Q: The target is dihydroneopterin aldolase from Betaproteobacteria: MTALLDPRLSDCRRIFLQEFSLEASIGFHDFEKEARQRILVSVELFVPKQVSSSTRDDVQDVVDYDFIRMGVHKLTHSRHYNLQETLIDDIVRLCFEPQGVRAVRVTTQKPDVYPDCQTVGIEVFEWRPS

The starting minibinder is: NSYEELELEEQRRRKRNYYRRFKRFAERLEKKVEEKFTNEELKKEAEETIEELKKIVEEIAQTDASDDYELKVYIYEARLAAYELEFLARLAEQ

Predicted complex (target, then binder):
Amino acid sequence: MTALLDPRLSDCRRIFLQEFSLEASIGFHDFEKEARQRILVSVELFVPKQVSSSTRDDVQDVVDYDFIRMGVHKLTHSRHYNLQETLIDDIVRLCFEPQGVRAVRVTTQKPDVYPDCQTVGIEVFEWRPS
Amino acid sequence: NSYEELELEEQRRRKRNYYRRFKRFAERLEKKVEEKFTNEELKKEAEETIEELKKIVEEIAQTDASDDYELKVYIYEARLAAYELEFLARLAEQ
């Protein structure tokens, strides 16, 4: 939300998938390797309005929510991740596969860690690599 | 409705996965304790913790999948027992 106030993103739309729920094999501890656990993934894509409004009527191909959703499923289905950081880095790469995405914010959450917390997690914000 | 049924299926799958996680871990640790632990005090402590974990696994099985808070309490208690077992196993390897 506040990212759209950044001068480098003020010309962008924020396009998002919020708290996508899936079961992943993730965690460093041996007991975490015995079965999948529920995680939540959020993705925000920042796409310049000029790309989406002036010359291209098919911006939906660039920002297809199904591409991100299916890509995340594929990543978590293919192997065990010891670290959330590794998973997040892979999701960031996935998000930059479409052209036109200037920046992304990715959040992963483990909602089942503590009974007195709604969730715990990590979040990154990344500019498209040069 | 079909949306509510999908949500219930997700809740049941979540519970089943935590049940399987800790049941399998308890079984794996039970074998390790029998085969690898030579220190009798560590063995006794590990066996007691395994029995505690098995009781918690049964509580997970009996908890309604839709009772989010209660299920999280038992998942947390199981994780604490699992941490202790991992610690005891590392000590037994020294």
């Amino acid at each position: 939300m506040t990212a759209l106030l950044d001068p480098r993103l003020s010309d962008c739309r924020r396009i998002f998938l919020q708290e996508f729920s899936l079961e992943a094999s993730i965690g460093f501890h041996d007991f975490e390797k015995e079965a999948r656990q529920r995680i939540l993934v959020s993705v925000e894509l920042f796409v310049p309005k000029q790309v989406s409004s002036s010359t291209r009527d098919d911006v939906q191909d660039v920002v297809d929510y199904d591409f991100i959703r299916m890509g995340v499923h594929k990543l978590t289905h293919s192997r065990h991740y010891n670290l959330q950081e590794t998973l997040i880095d892979d999701i960031v790469r996935l998000c930059f596969e479409p052209q036109g995405v200037r920046a992304v914010r990715v959040t992963t959450q483990k909602p089942d860690v503590y009974p007195d917390c709604q969730t715990v997690g990590i979040e990154v914000f990344e500019w498209r690599p040069s | 409705n079909s949306y509510e049924e999908l949500e219930l299926e997700e809740q049941r799958r979540r519970k089943r996965n935590y049940y399987r996680r800790f049941k399998r871990f308890a079984e794996r640790l039970e074998k390790k304790v029998e085969e690898k632990f030579t220190n009798e005090e560590l063995k006794k402590e590990a066996e007691e913790t395994i029995e505690e974990l098995k009781k918690i696994v049964e509580e997970i099985a009996q908890t309604d999948a839709s009772d989010d808070y209660e299920l999280k309490v038992y998942i947390y208690e199981a994780r604490l027992a699992a941490y202790e077992l991992e610690f005891l196993a590392r000590l037994a390897e020294q």

All structures and binding outcomes here are computed predictions, and none comes from an experiment.

The first mutant swaps R to W at position 24, in the binder's first helix. The arginine rests against target E34 and hydrogen-bonds to its backbone. What happens?

A: Predicted affinity falls. Tryptophan still touches E34 but loses the hydrogen bond, which probably accounts for the drop. The starting sequence remains the working design.

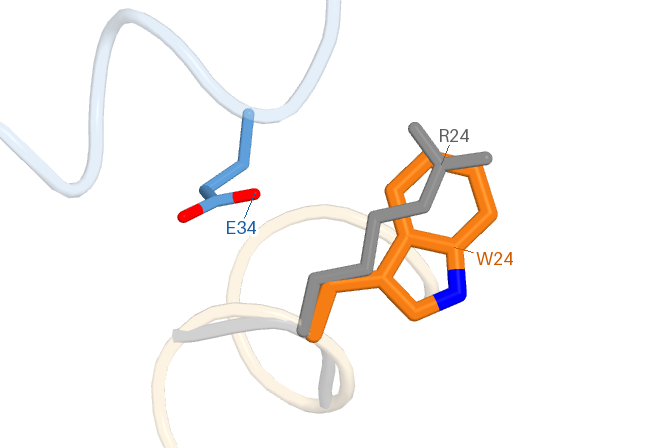
R to W at position 24 beside target E34, with the old side chain gray, the new one orange and the target blue. Only one of the repeated predictions is pictured each time, with dashes for its possible hydrogen bonds; the description keeps to bonds found in a majority of the models.

Q: What about R to E at position 14 with N to K at position 17? Binder R14 forms a salt bridge with target D112 and lies against the like-charged target R38, while binder N17 hydrogen-bonds to target E23.

A: This mutant is far less likely to bind, by the model, and has no reliable placement on the target. Either swap could remove a useful polar contact.

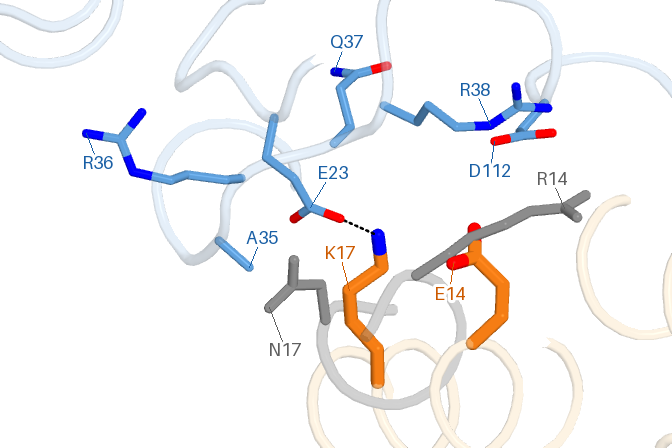
The swaps at positions 14 and 17, with target E23, R38 and D112.

Q: In the third helix, binder K72 hydrogen-bonds to the backbone of target P111 and leans on P115. How does K to M at position 72 fare?

A: Predicted affinity falls sharply, leaving no dependable model of the complex. Methionine is similarly long but lacks the charged amine, suggesting that lysine's hydrogen bonding matters here.

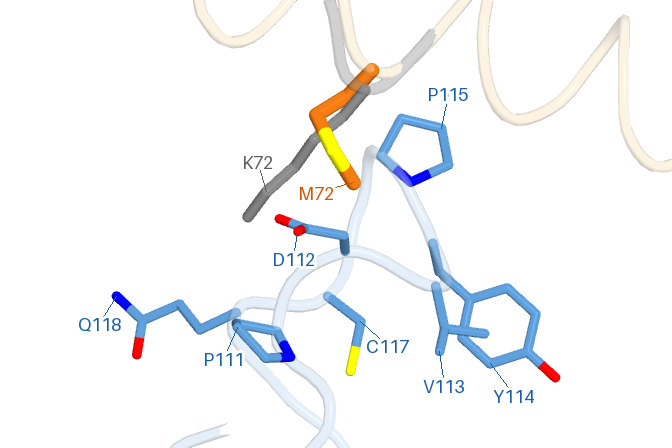
K to M at position 72, near target P111 and P115.

Q: Suppose K to N at position 72 comes with Y to F at position 18. Binder Y18 touches target Q37 and D112, and hydrogen-bonds to the latter.

A: Predicted binding is greatly reduced, and the binder's placement is uncertain. Phenylalanine lacks the hydroxyl, and asparagine may be too short to reach target P111, but their effects cannot be separated.

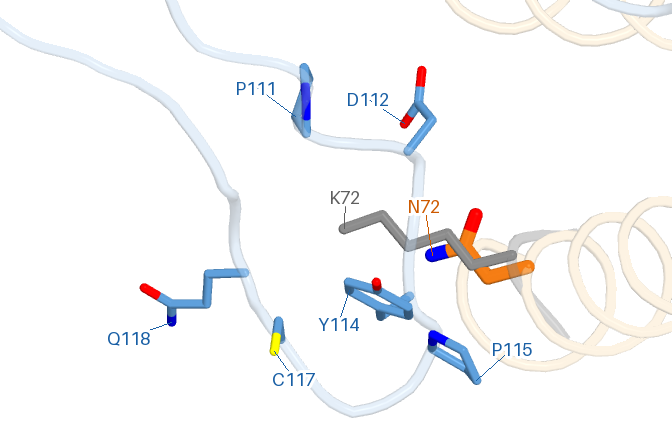
K to N at position 72, near target P111, D112 and P115.

Q: And R to E at position 14 alone, changing the partner of target D112?

A: Predicted affinity falls steeply, with no trustworthy arrangement of the two chains. This swap is damaging even with binder N17 intact, probably because the salt bridge to D112 is gone.

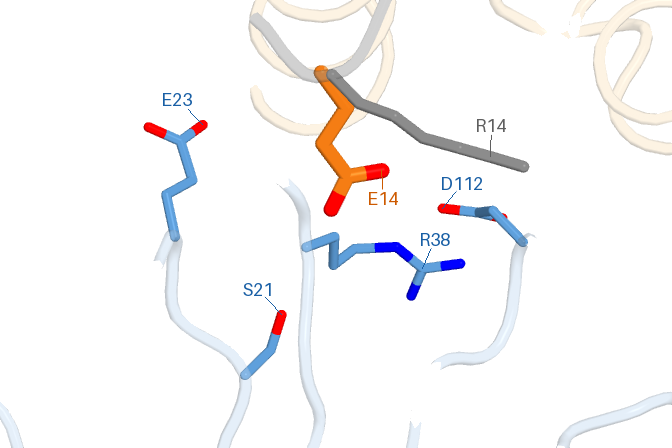
R to E at position 14, with target R38 and D112.

Q: Another mutant has R to K at position 14 and A to S at position 82. Binder A82 sits against target F31.

A: By the model, it is much less likely to bind, and its contacts cannot be read reliably. Lysine keeps the charge but may miss arginine's geometry at target D112, or serine may be too polar beside the F31 ring.

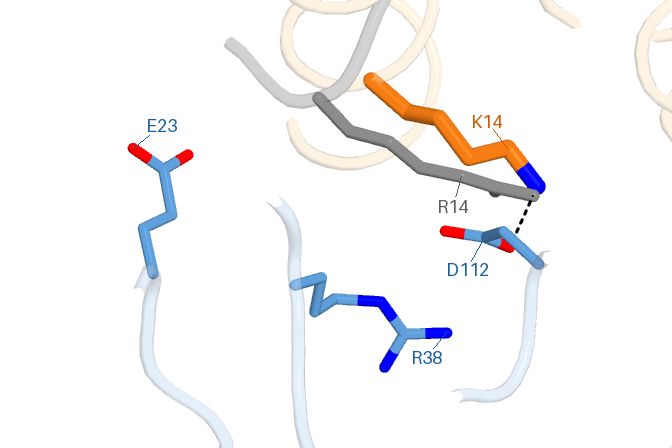
R to K at position 14, with target E23, R38 and D112.

Q: What does R to L at position 24 do, where arginine bonds to the backbone of target E34?

A: Predicted binding is reduced. Leucine touches E34 without the hydrogen bond, and binder Y18 loses contact with target Q37. As with tryptophan, nonpolar contact seems a poor substitute for that bond.

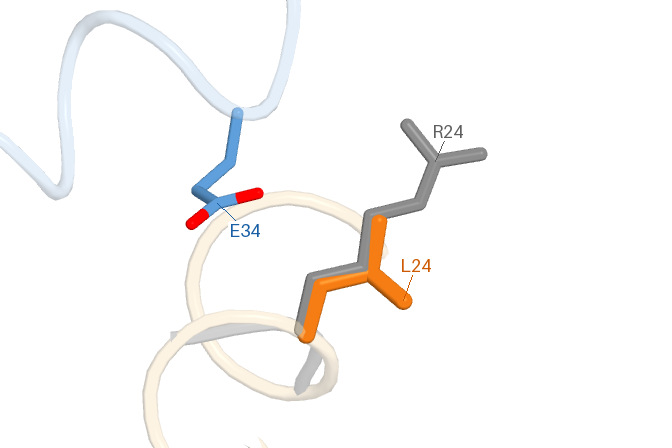
L replacing R at position 24, beside target E34.

Q: Take V to M at position 73 with E to N at position 86. Binder V73 touches target P115. Binder E86 contacts target H29 and F31, and hydrogen-bonds to H29 and the backbone of D30, despite sharing D30's charge.

A: There is a large fall in predicted affinity, and no convincing complex emerges. Methionine might crowd P115, or the shorter asparagine might miss glutamate's hydrogen bonds.

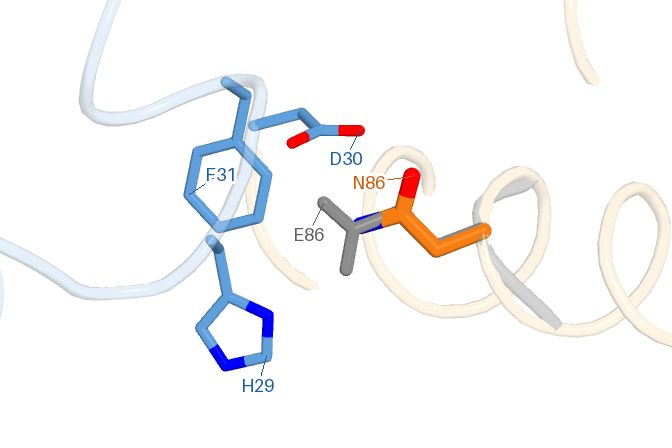
E to N at position 86, overlaid on the earlier design's pose, with target H29, D30 and F31.

Q: Next come E to Q at position 10 and Y to Q at position 69. Binder E10 hydrogen-bonds to target S21, and binder Y69 rests on target P115.

A: Predicted affinity rises, and this becomes the working design. Binder Q10 makes no lasting contact, while Q69 hydrogen-bonds to the backbone of target P115. Binder D68 gains a salt bridge with target R38, and binder V73 eases away from P115. The new polar contacts may explain the gain, though neither swap can be credited alone.

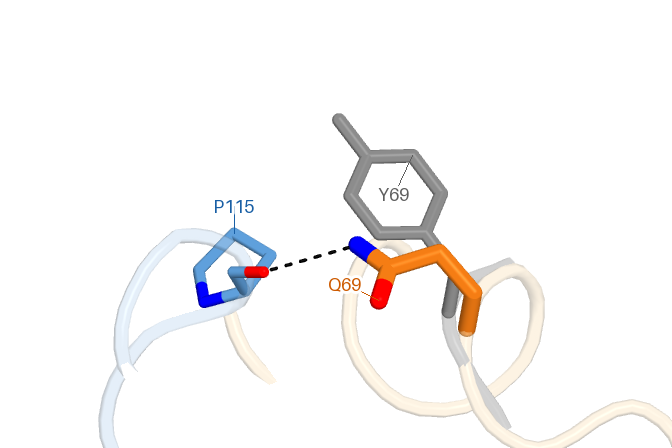
Y to Q at position 69, beside target P115.

Q: Binder Y83 lies against target H29 and F31. What follows from Y to M at position 83?

A: Predicted binding is improved, so the swap joins the working design. Methionine touches the same residues, while binder R79 loses its hold on target V113. A flexible side chain may fit the rings better, but the contacts do not explain the gain.

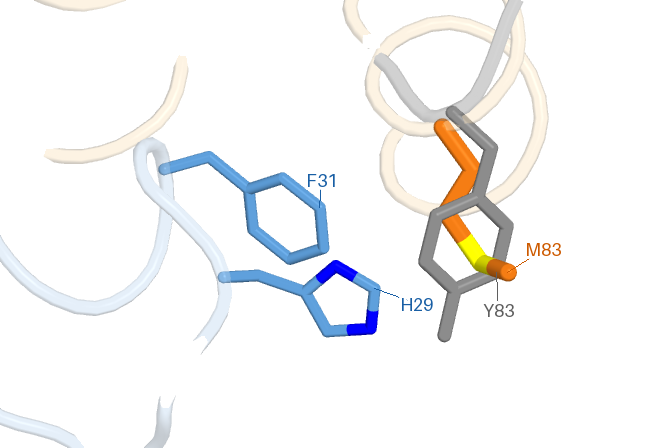
Y to M at position 83, with target H29 and F31.

Q: How about R to G at position 20, where the binder's arginine only grazes target A35?

A: The model makes this mutant far less likely to bind. Glycine has no persistent target contact, and binder R21 now touches target E34. Those changes hardly account for the loss, but glycine may destabilize the first helix.

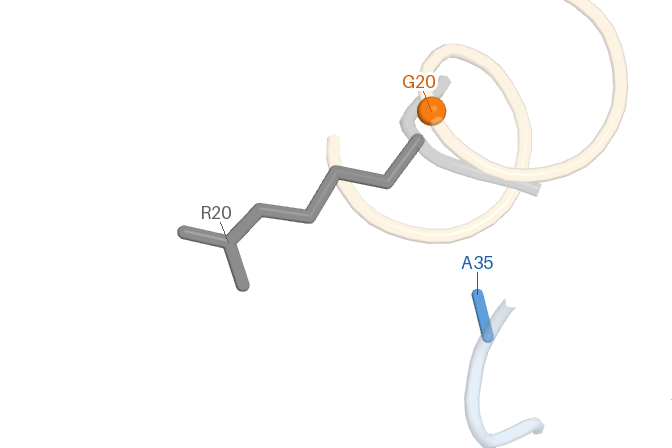
R to G at position 20, near target A35.

Q: Consider N to E at position 17 with E to F at position 86. Binder N17 bonds to target E23 and now touches R36, while binder E86 bonds to target H29 and D30.

A: Predicted binding is severely reduced, with no settled position for the binder. The new glutamate could repel E23, and phenylalanine cannot make side-chain hydrogen bonds. Either might be responsible.

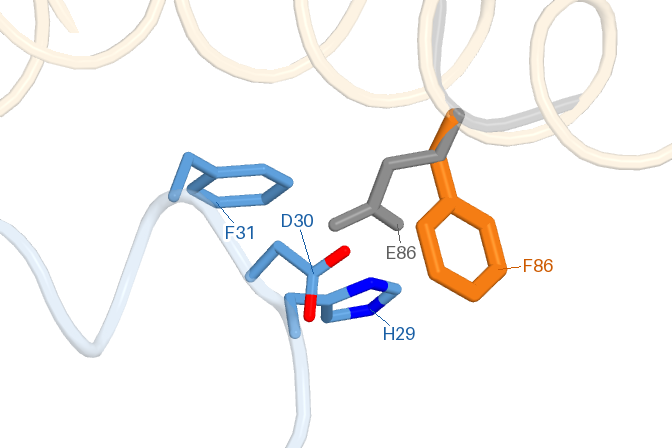
E to F at position 86, overlaid on the earlier design's pose, with target H29, D30 and F31.

Q: What if V to M at position 73 accompanies R to L at position 79? Binder V73 now just brushes target P115, and binder R79 lies against target F31 and forms a salt bridge with E32.

A: Predicted affinity falls a long way, and the modelled complex is unreliable. Leucine cannot pair with E32, but methionine at 73 also appeared in an earlier losing mutant, so the cause stays open.

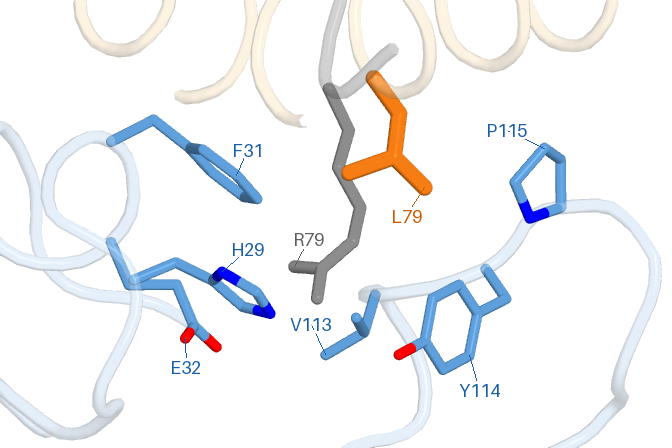
R to L at position 79, with target F31 and E32.

Q: In the first helix, binder R21 touches target F31 and E32, and binder F25 touches target D30 and F31. What about R to M at position 21 with F to Y at position 25?

A: The pair is more likely to bind, by the model, and both enter the working design. Each keeps those contacts, with methionine also reaching target A35 and tyrosine target E34, although binder E86 loses touch with target F31. Broader coverage of this stretch plausibly helps, through either swap or both.

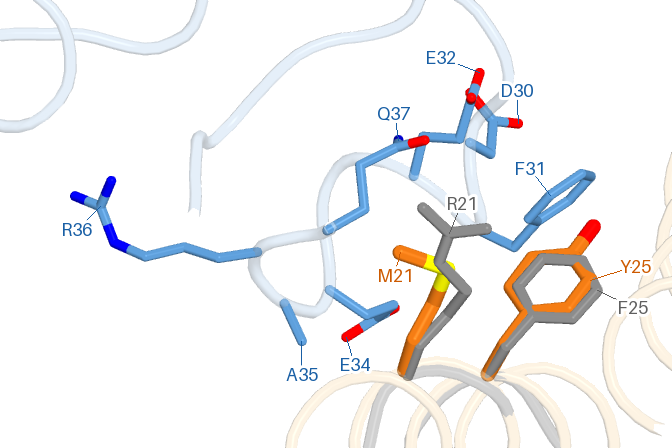
The swaps at positions 21 and 25, with target D30, F31, E32, E34 and A35.

Q: Now take R to D at position 14 with K to V at position 72. Binder R14 pairs with target D112, and binder K72 touches target P115 and bonds to the backbones of P111 and now C117.

A: Predicted affinity falls. Aspartate forms a salt bridge with target R38 but sits near the like-charged D112, and binder D68 loses its own bridge to R38. Valine keeps only the P115 contact. New contacts from binder Q10 to target R38 and binder R13 to target E23 apparently cannot make up the losses.

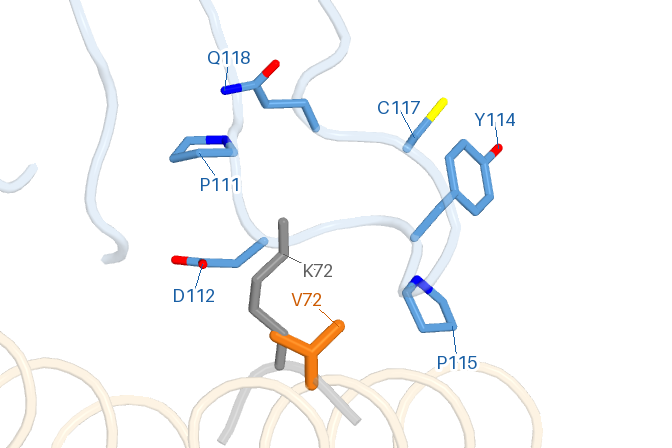
K to V at position 72, near target P111, P115 and C117.

Q: And N to H at position 17 with M to R at position 21? Binder N17 meets target E23 and R36, and binder M21 covers target F31, E32 and A35.

A: Predicted binding is much reduced, with no credible docking arrangement. Arginine at 21 was tolerated earlier, which casts suspicion on the bulkier histidine, though it did not then have binder Y25 as a neighbor.

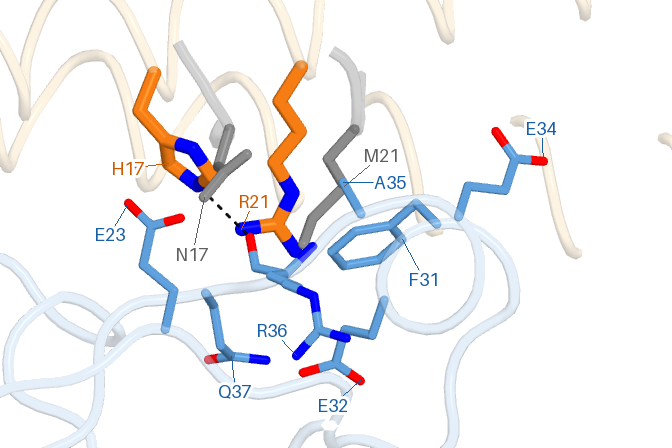
The swaps at positions 17 and 21, with target E23, F31, E32, A35 and R36.

Q: What about K to H at position 72 with R to E at position 79? The lysine bonds to target P111 and C117, and the arginine contacts target F31 and E32.

A: This mutant is less likely to bind, by the model. Histidine bonds to the backbone of target D112 instead, and touches Y114 and P115. Glutamate keeps the F31 contact but loses the E32 salt bridge. Binder R14 and N17 also leave target R38 and R36, respectively. The lost polar bonds probably outweigh the new contacts.

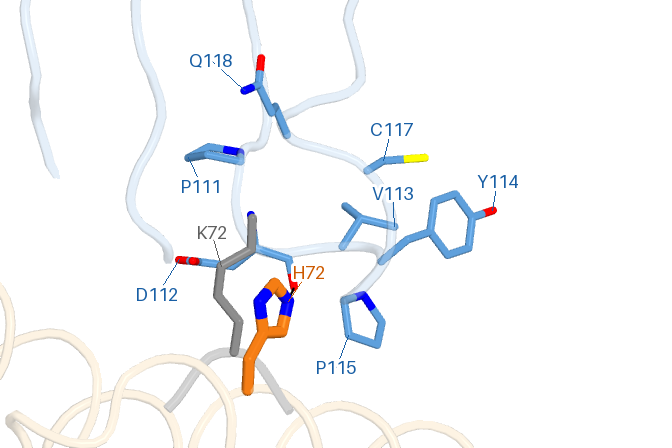
K to H at position 72, with target P111, D112, Y114, P115 and C117.

Q: Consider F to L at position 22 with E to P at position 86. Binder F22 rests on target F31, and binder E86 bonds to target H29 and D30.

A: Predicted affinity falls heavily. Leucine scarcely reaches F31, and proline holds no stable target contact. Lost ring packing, lost hydrogen bonds or a proline-distorted helix could each contribute.

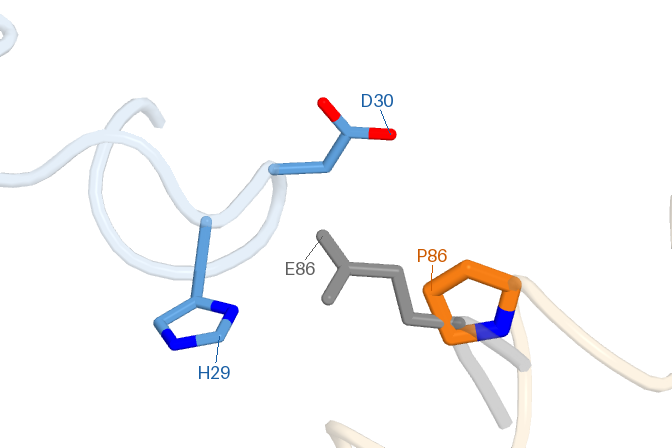
E to P at position 86, near target H29 and D30.

Q: Which design comes out best overall?

A: The working design with Q10, M21, Y25, Q69 and M83. Its predicted binding is greatly improved over the start, and its interface is modelled with confidence.

Its sequence is: NSYEELELEQQRRRKRNYYRMFKRYAERLEKKVEEKFTNEELKKEAEETIEELKKIVEEIAQTDASDDQELKVYIYEARLAAMELEFLARLAEQ

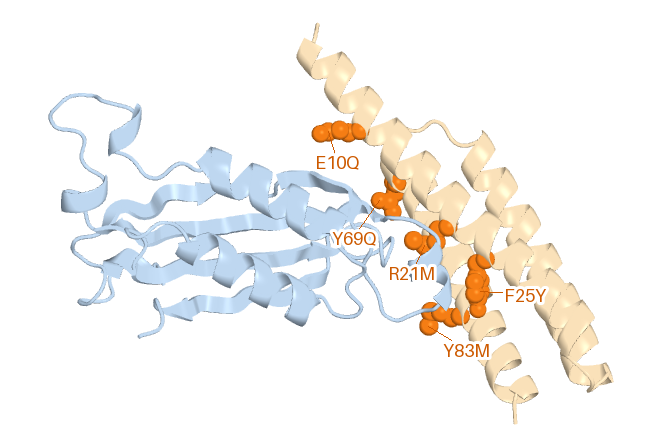
The final complex, with the target pale blue, the binder pale orange and the changed side chains as orange spheres.

Q: What does this target want from a binder?

A: The predictions favor nonpolar and aromatic side chains around target F31, supplied by binder M21, F22, Y25, A82 and M83, with binder Y76 against target Y114 and P115.

They also favor well-placed polar partners. Single swaps support binder R14 for target D112, binder R24 for the backbone of target E34, and binder K72 for the backbones of target P111 and C117. Evidence from paired swaps is less direct, but suggests keeping binder N17 by target E23, binder Y18 by target D112, binder Q69 by target P115, binder R79 by target E32, and binder E86 by target H29 and D30.

The predictions argue against an acid at binder position 14, nonpolar replacements at 24 or 72, and glycine at 20, even though that position makes little contact with the target.